A minibinder against a bacterial extracellular matrix binding protein, mutation by mutation

The target is an extracellular matrix binding protein from bacteria, and the stretch used here may be a single domain of it.

Target sequence: MPNQTLSTLDNLNNAQKGAVTGNINQAHTVAEVTQAIQTAQELNTAMGNLKNSLNDKDTTLGSQNFADADPEKKNAYNEAVRNAENILNKSTGTNVPKDQVEAAMNQVNTTKAALNGTQNLKKLNNTPNTAIDGLSHLTNAQKRCIKTIGTTIDNCCRSTR

The binder is a minibinder of 74 residues.

Starting design: SGQLRRETEAAAERLREELQRAKAAGDFDKFVAILNDPDAAVDRIPDPEAQAAYSRRLGEVGREQLLEFLEMMQ

The two are predicted to dock like this:
Amino acid sequence: MPNQTLSTLDNLNNAQKGAVTGNINQAHTVAEVTQAIQTAQELNTAMGNLKNSLNDKDTTLGSQNFADADPEKKNAYNEAVRNAENILNKSTGTNVPKDQVEAAMNQVNTTKAALNGTQNLKKLNNTPNTAIDGLSHLTNAQKRCIKTIGTTIDNCCRSTR
Amino acid sequence: SGQLRRETEAAAERLREELQRAKAAGDFDKFVAILNDPDAAVDRIPDPEAQAAYSRRLGEVGREQLLEFLEMMQ
């Protein structure tokens, strides 16, 4: 066991705290009491880990890697975050056991890792000349400018003819 | 027997005192260590019903003191 102050059970939501108290009240032997506290400590650790998995939420949501990711990957990350926040809510969170807390954390981490905005930007910068030619609203001069600068869209093409 | 009942209550009182000292010190790690310390006396009780009663009595004390400690930490 880490030597931190797990004694506070501060990461549990109110429904989980109520369930811990109920489990302790149902314990009849010393072994059952120690099992109840061990289960509560493990749940508290898992809830802390879930909380920590959201520490970079605002940075992730504000990143280019999020902004340019496929829409379904954005939606999956947002849904994983919403689910985690629902579990973490002290007043409205339900009595979610350790394995489901860990699954929620894994969903946050997996959907974050699946964000592909940086890869999508690299594909756009390497877009073949055929895709540029298909942009029918550009003049031929504009198409040549884009092709010459190696498909980096943030480079300014000054000619608009 | 009545001797076993008296020995059980003496063990329960010792456990309560140890847990109360850890609780007063705010030392939850020691509190849990006290609960996890094997009670060799329980293994020497030959009657299974008496052994279960001993374990339940100590469990009652542990449960009571744990609930009080958790309430204090809130």

Everything reported below, structures and outcomes alike, comes out of a computer model; nothing has been measured at the bench.

The starting design leans on the target mainly through its second and third helices. On helix 3, Arg63 lies against the target's Ile24 and Asn25 and hydrogen-bonds to the backbone of Ala27, while Leu66 and Leu67 cover a greasy patch made by Thr21, Ile24 and Ile37. Further along, Met73 meets Ser7 and Thr8, and Ser55 touches Thr29. From helix 2, Phe28 sits on Ser7 and Ile37, and Asn36 on Thr34. Each trial changes one binder residue in the working design, which is replaced only when a variant is predicted to do better.

The first trial is Arg63 to Glu, on helix 3. Binding after Arg63 to Glu is predicted to be much weaker, so the starting design remains the working design. Arg63 had both its packing on Ile24 and Asn25 and its hydrogen bond to the backbone of Ala27. The model cannot place the variant with confidence, so no contacts can be assigned to Glu63. A likely reason is the swap of a long positive side chain for a shorter negative one, which is poorly suited to taking over the same role.

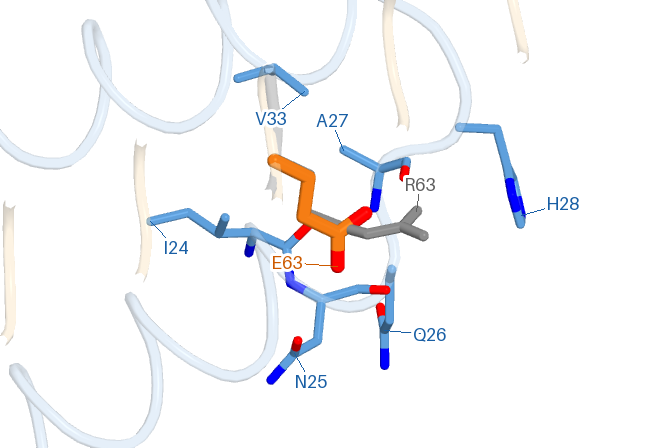
Arg63 to Glu, with the variant laid onto the earlier design's pose; old side chain gray, new one orange, and target residues Ile24, Asn25, Gln26, Ala27, His28 and Val33 blue. The close-ups each come from a single predicted structure, whose polar contacts are dashed; some don't hold up in repeat predictions, and the text doesn't count them.

Next comes Leu70 to Val, also on helix 3. Regarding the target, the Leu70 to Val variant is predicted to be a worse binder than the working design, which stays unchanged. Leu70 is at the edge of the interface, only grazing the target's Leu9 and Ile24. The variant has no reliable predicted pose, so what Val70 does is unknown. Valine is smaller, and it may simply offer less greasy surface to those two residues.

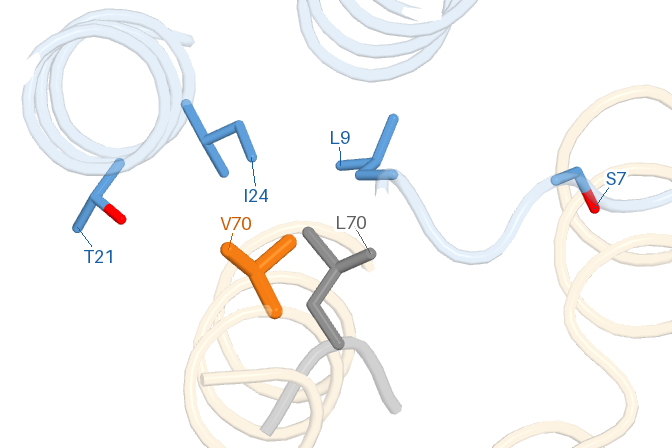
Leu70 to Val, with target residues Ser7, Leu9, Thr21 and Ile24.

The third trial is Phe28 to Tyr, on helix 2. In the Phe28 to Tyr variant, the interaction with the target is predicted to be weakened, and the mutation is not kept. The phenylalanine had been resting on Ser7 and Ile37 of the target; for the tyrosine, the model settles on no trustworthy placement. The two side chains differ by one hydroxyl group, so the added polarity beside a greasy isoleucine is a plausible cost.

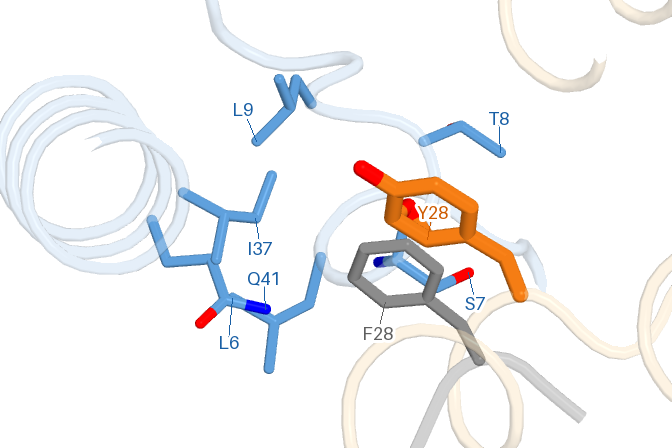
Phe28 to Tyr, with target residues Leu6, Ser7, Thr8, Leu9, Ile37 and Gln41.

Trial four is Gln74 to Leu, in the loop at the very end of the chain. So here's the deal with the Gln74 to Leu variant: it is predicted to bind the target worse, and the working design stands. Gln74 only brushed the target's Lys17, and the model gives no dependable position for its replacement. Leucine cannot offer a charged lysine the polar company that glutamine can, which may matter here, though such a slight contact makes this a tentative reading.

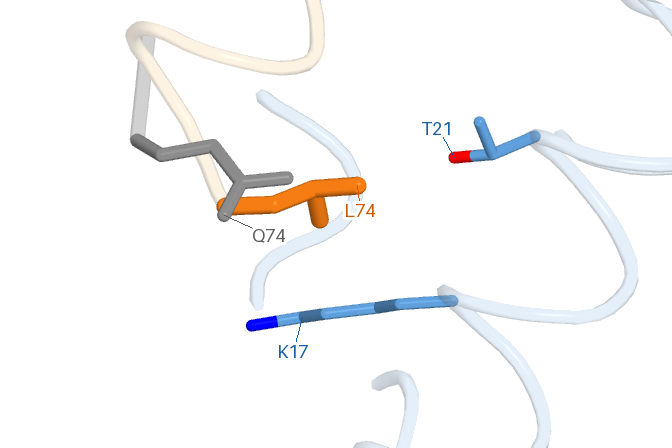
Gln74 to Leu, with target residues Lys17 and Thr21.

The fifth trial is Asp39 to His, on helix 2. I'd call Asp39 to His a clear winner for binding the target, as predicted, and by a large margin; it is carried forward into the working design. Asp39 had no steady contact with the target. His39 lies against the target's Ala31 and Thr34 and also hydrogen-bonds to Thr34. The likely gain is that a larger side chain, able to pack and to hydrogen-bond, now occupies a spot where the small, charged aspartate did little.

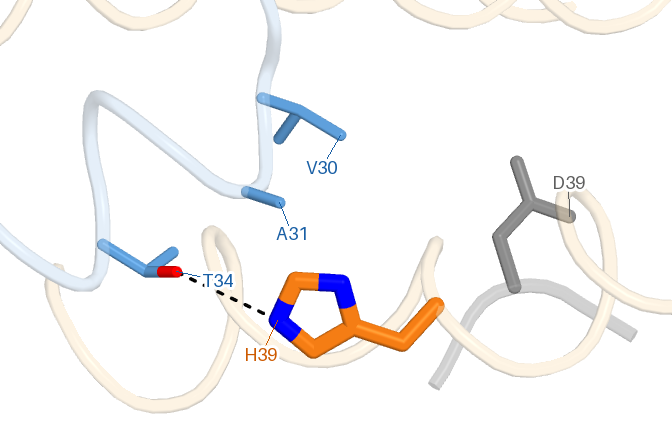
Asp39 to His, with the old binder laid onto the new pose and target residues Val30, Ala31 and Thr34.

Trial six is Val32 to Tyr, on the same helix. The Val32 to Tyr variant is set against the working design, and its predicted binding to the target is found to be far inferior, so valine stays. Both Val32 and Tyr32 pack on the target's Ile37. The change shows up elsewhere: His39 loses its packing and hydrogen bond to Thr34, and Ser55 comes away from Thr29. The bulkier tyrosine probably disturbs how the binder sits, at the expense of those neighbors.

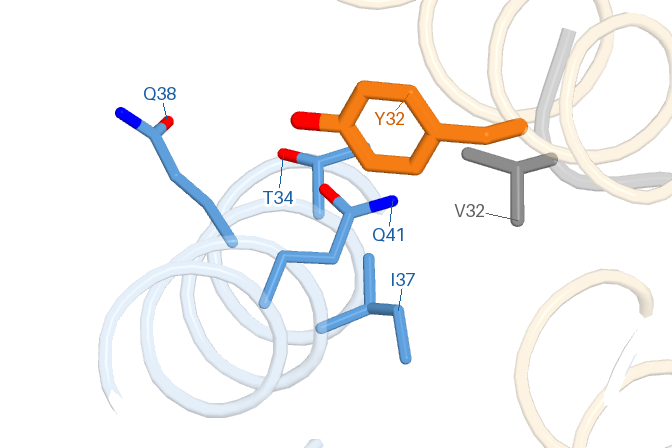
Val32 to Tyr, with target residues Thr34, Ile37, Gln38 and Gln41.

The seventh trial is Leu66 to Met, on helix 3. Binding after Leu66 to Met is predicted to be weaker, and the mutation is dropped. Leucine and methionine both pack on the target's Ile24 and Ile37, and in the variant Phe28 even picks up Thr8 and Leu9. The contacts therefore don't explain the loss.

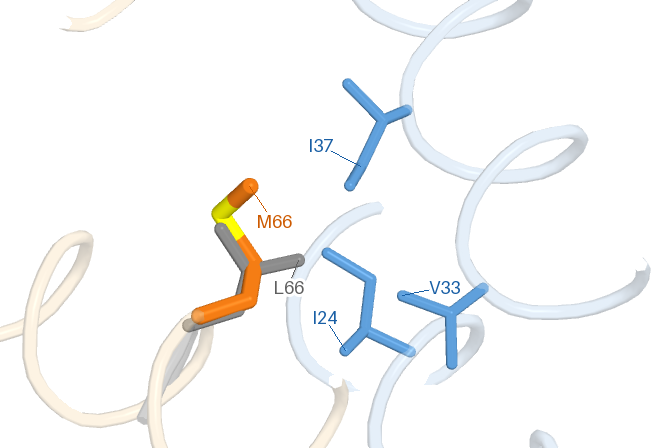
Leu66 to Met, with target residues Ile24, Val33 and Ile37.

Trial eight is Gly62 to Phe, on helix 3. Regarding the target, the Gly62 to Phe variant is predicted to be a much worse binder than the working design, which keeps its glycine. Gly62 was merely close to the target's Val33, whereas Phe62 packs on it. Other contacts shift: Phe28 trades Ile37 for Thr8, His39 trades Ala31 for Val30, Leu35 gains Thr34 and Asn36 loses it. A large ring where there was no side chain probably forces this rearrangement, and the new greasy contact doesn't pay for it.

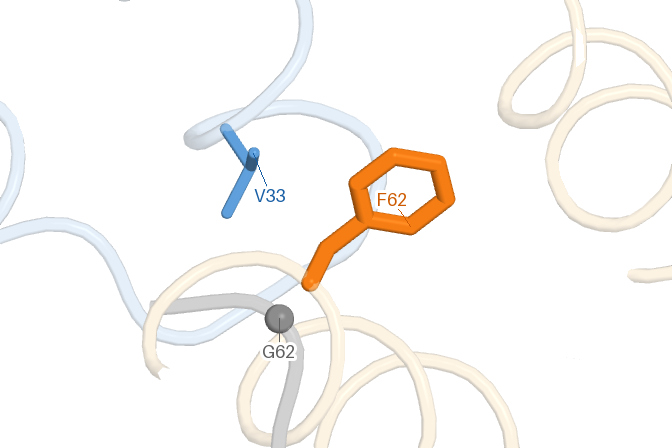
Gly62 to Phe, with target residue Val33.

The ninth trial returns to the same position with Gly62 to Asp. In the Gly62 to Asp variant, the interaction with the target is predicted to be greatly weakened, and glycine stays again. The model finds no firm pose, so Asp62 has no contacts to describe. Aspartate is far smaller than phenylalanine but still adds bulk, and brings a charge near greasy Val33. Together, the two failures suggest that this spot has little room for a side chain.

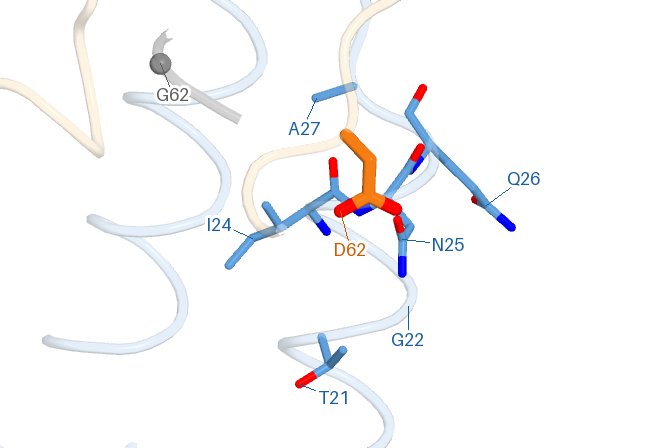
Gly62 to Asp, with the variant laid onto the earlier design's pose and target residues Thr21, Gly22, Ile24, Asn25, Gln26 and Ala27.

Trial ten is Pro38 to Thr, on helix 2 next to His39. So here's the deal with the Pro38 to Thr variant: it is predicted to bind the target better, and it becomes the working design. Pro38 was only skirting the target's Val30; Thr38 packs on it, and His39 and Val42 join in. In exchange, Phe28 leaves Ile37, Leu35 leaves Val33 and Asn36 leaves Thr34. Threonine carries a methyl group that suits a valine, so the closer grouping around Val30 may be what outweighs the losses.

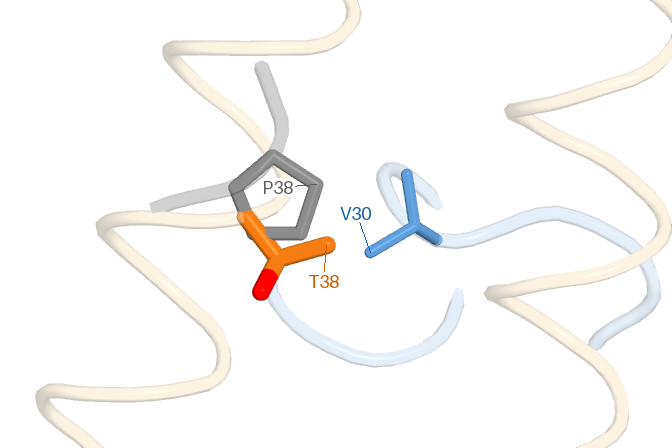
Pro38 to Thr, with target residue Val30.

The eleventh trial is Ser55 to Ala, on helix 3. I'd call Ser55 to Ala neutral for binding the target, on the model's prediction, and the working design keeps its serine. Residue 55 bonds to the target's Val30 backbone to backbone, and that survives the change because it doesn't use the side chain. Ala55 also packs on Thr29, while His39 loses its packing on Thr34. The serine's hydroxyl appears to be dispensable.

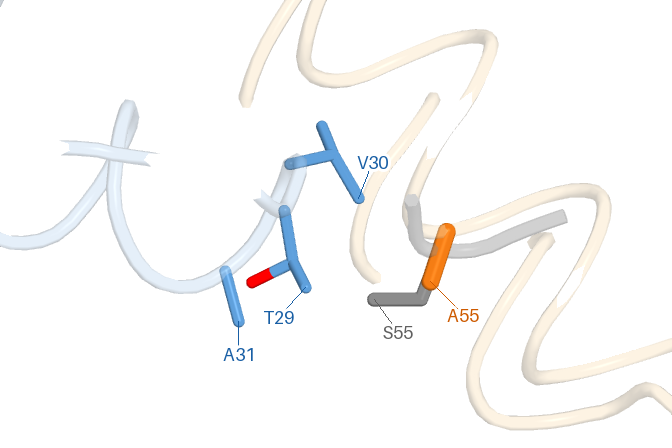
Ser55 to Ala, with target residues Thr29, Val30 and Ala31.

Trial twelve is Leu66 to Trp, on helix 3. The Leu66 to Trp variant is set against the working design, and its predicted binding to the target is found to be inferior, so the leucine stays. Trp66 still packs on Ile24 and Ile37, as Leu66 did, and the binder's Asp29 gains a contact with Thr5. Nothing in these contacts accounts for the drop; the tryptophan's size is a possible cause, but only a guess.

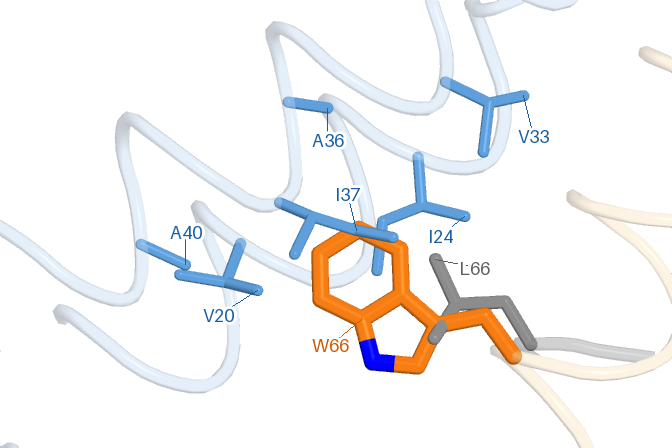
Leu66 to Trp, with target residues Val20, Ile24, Val33, Ala36, Ile37 and Ala40.

The thirteenth trial is Asp27 to Gln, in the loop just before helix 2. Binding after Asp27 to Gln is predicted to be about the same, and the working design doesn't change. Neither side chain holds a steady contact with the target, so losing the negative charge here seems to matter little.

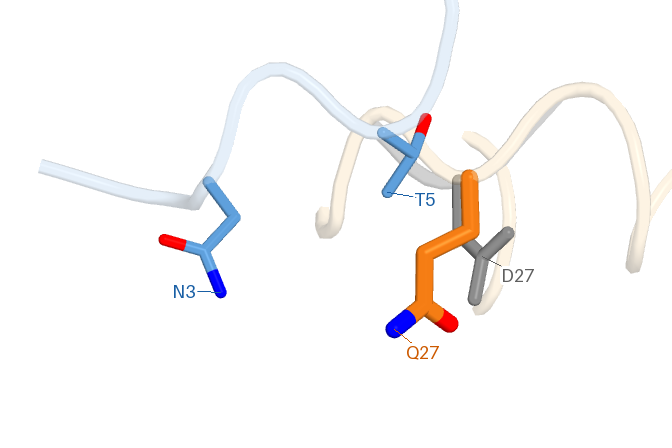
Asp27 to Gln, with target residues Asn3 and Thr5.

Trial fourteen is Asp29 to Pro, near the start of helix 2. Regarding the target, the Asp29 to Pro variant is predicted to be about as good a binder as the working design, which is retained. Asp29 packs on the target's Ser7, while Pro29 packs on Thr5 instead. One modest contact replaces another, which fits the flat result.

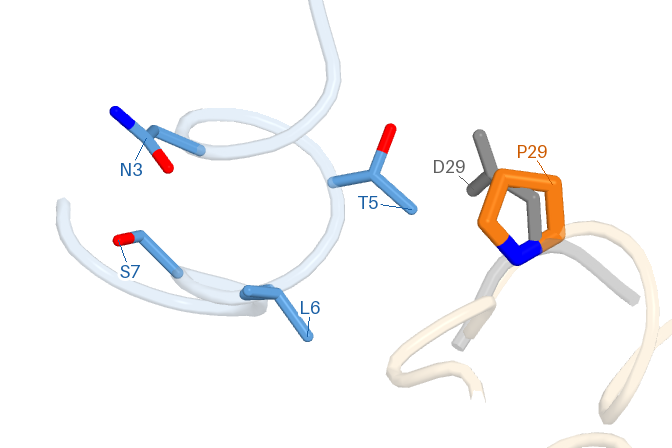
Asp29 to Pro, with target residues Asn3, Thr5, Leu6 and Ser7.

The fifteenth trial is His39 to Lys, on helix 2. In the His39 to Lys variant, the interaction with the target is predicted to be more or less preserved, and histidine remains in the working design. Both side chains pack on Val30, Ala31 and Thr34, but the lysine lacks the hydrogen bond to Thr34. That bond is therefore probably not essential, and the shared packing may matter more.

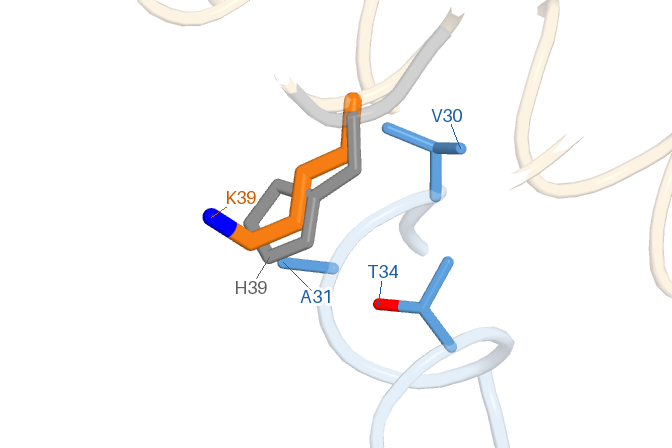
His39 to Lys, with target residues Val30, Ala31 and Thr34.

Trial sixteen is Leu66 to Val, on helix 3. So here's the deal with the Leu66 to Val variant: it is predicted to bind the target about the same, and the working design is left as it is. Val66 keeps the packing on Ile24 and Ile37, although His39 loses its packing on Thr34. A smaller greasy side chain seems to be enough here.

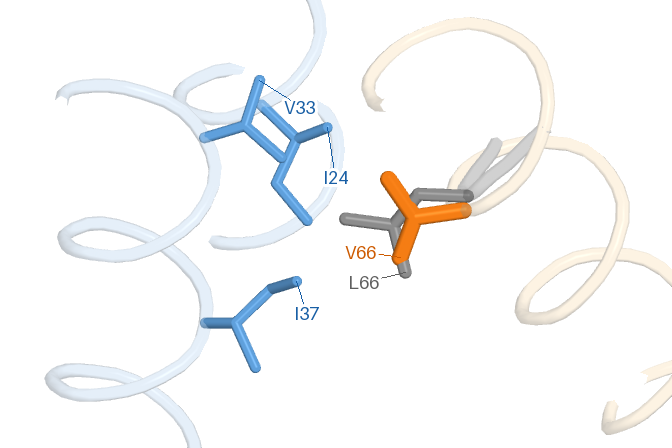
Leu66 to Val, with target residues Ile24, Val33 and Ile37.

That was the last trial. The best design overall is the start with Asp39 to His and Pro38 to Thr, and it is predicted to bind far better than the start.

Final design: SGQLRRETEAAAERLREELQRAKAAGDFDKFVAILNDTHAAVDRIPDPEAQAAYSRRLGEVGREQLLEFLEMMQ

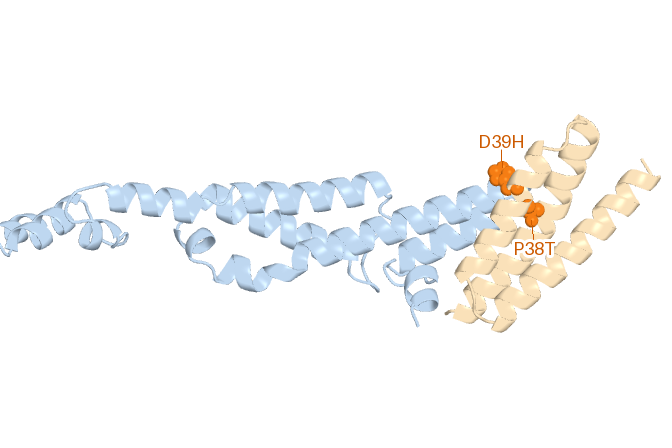
The whole final complex, target pale blue and binder pale orange, with the side chains that differ from the start, Thr38 and His39, as orange spheres.

What does this target want from a binder? The predictions favor a greasy helix face over Ile24 and Ile37. Leu66 and Leu67 supply much of it; at 66, valine does as well as leucine, while methionine and tryptophan do worse. Val32 should stay small, and Phe28 should stay free of a hydroxyl. Beside that patch, the predictions favor keeping Arg63, with its packing and its hydrogen bond to the Ala27 backbone, and avoiding a negative charge there.

Around Val30, Ala31 and Thr34, they favor a side chain at 39 that can reach and pack, histidine or lysine rather than aspartate, and threonine rather than proline at 38. Position 62 is best left as glycine, since both a large ring and a small charged group are predicted to be costly. At the edge, Leu70 and Gln74 are better kept, though their reasons are less certain. Positions 27, 29 and 55 tolerated the one change each was given, so they look like freer places to vary.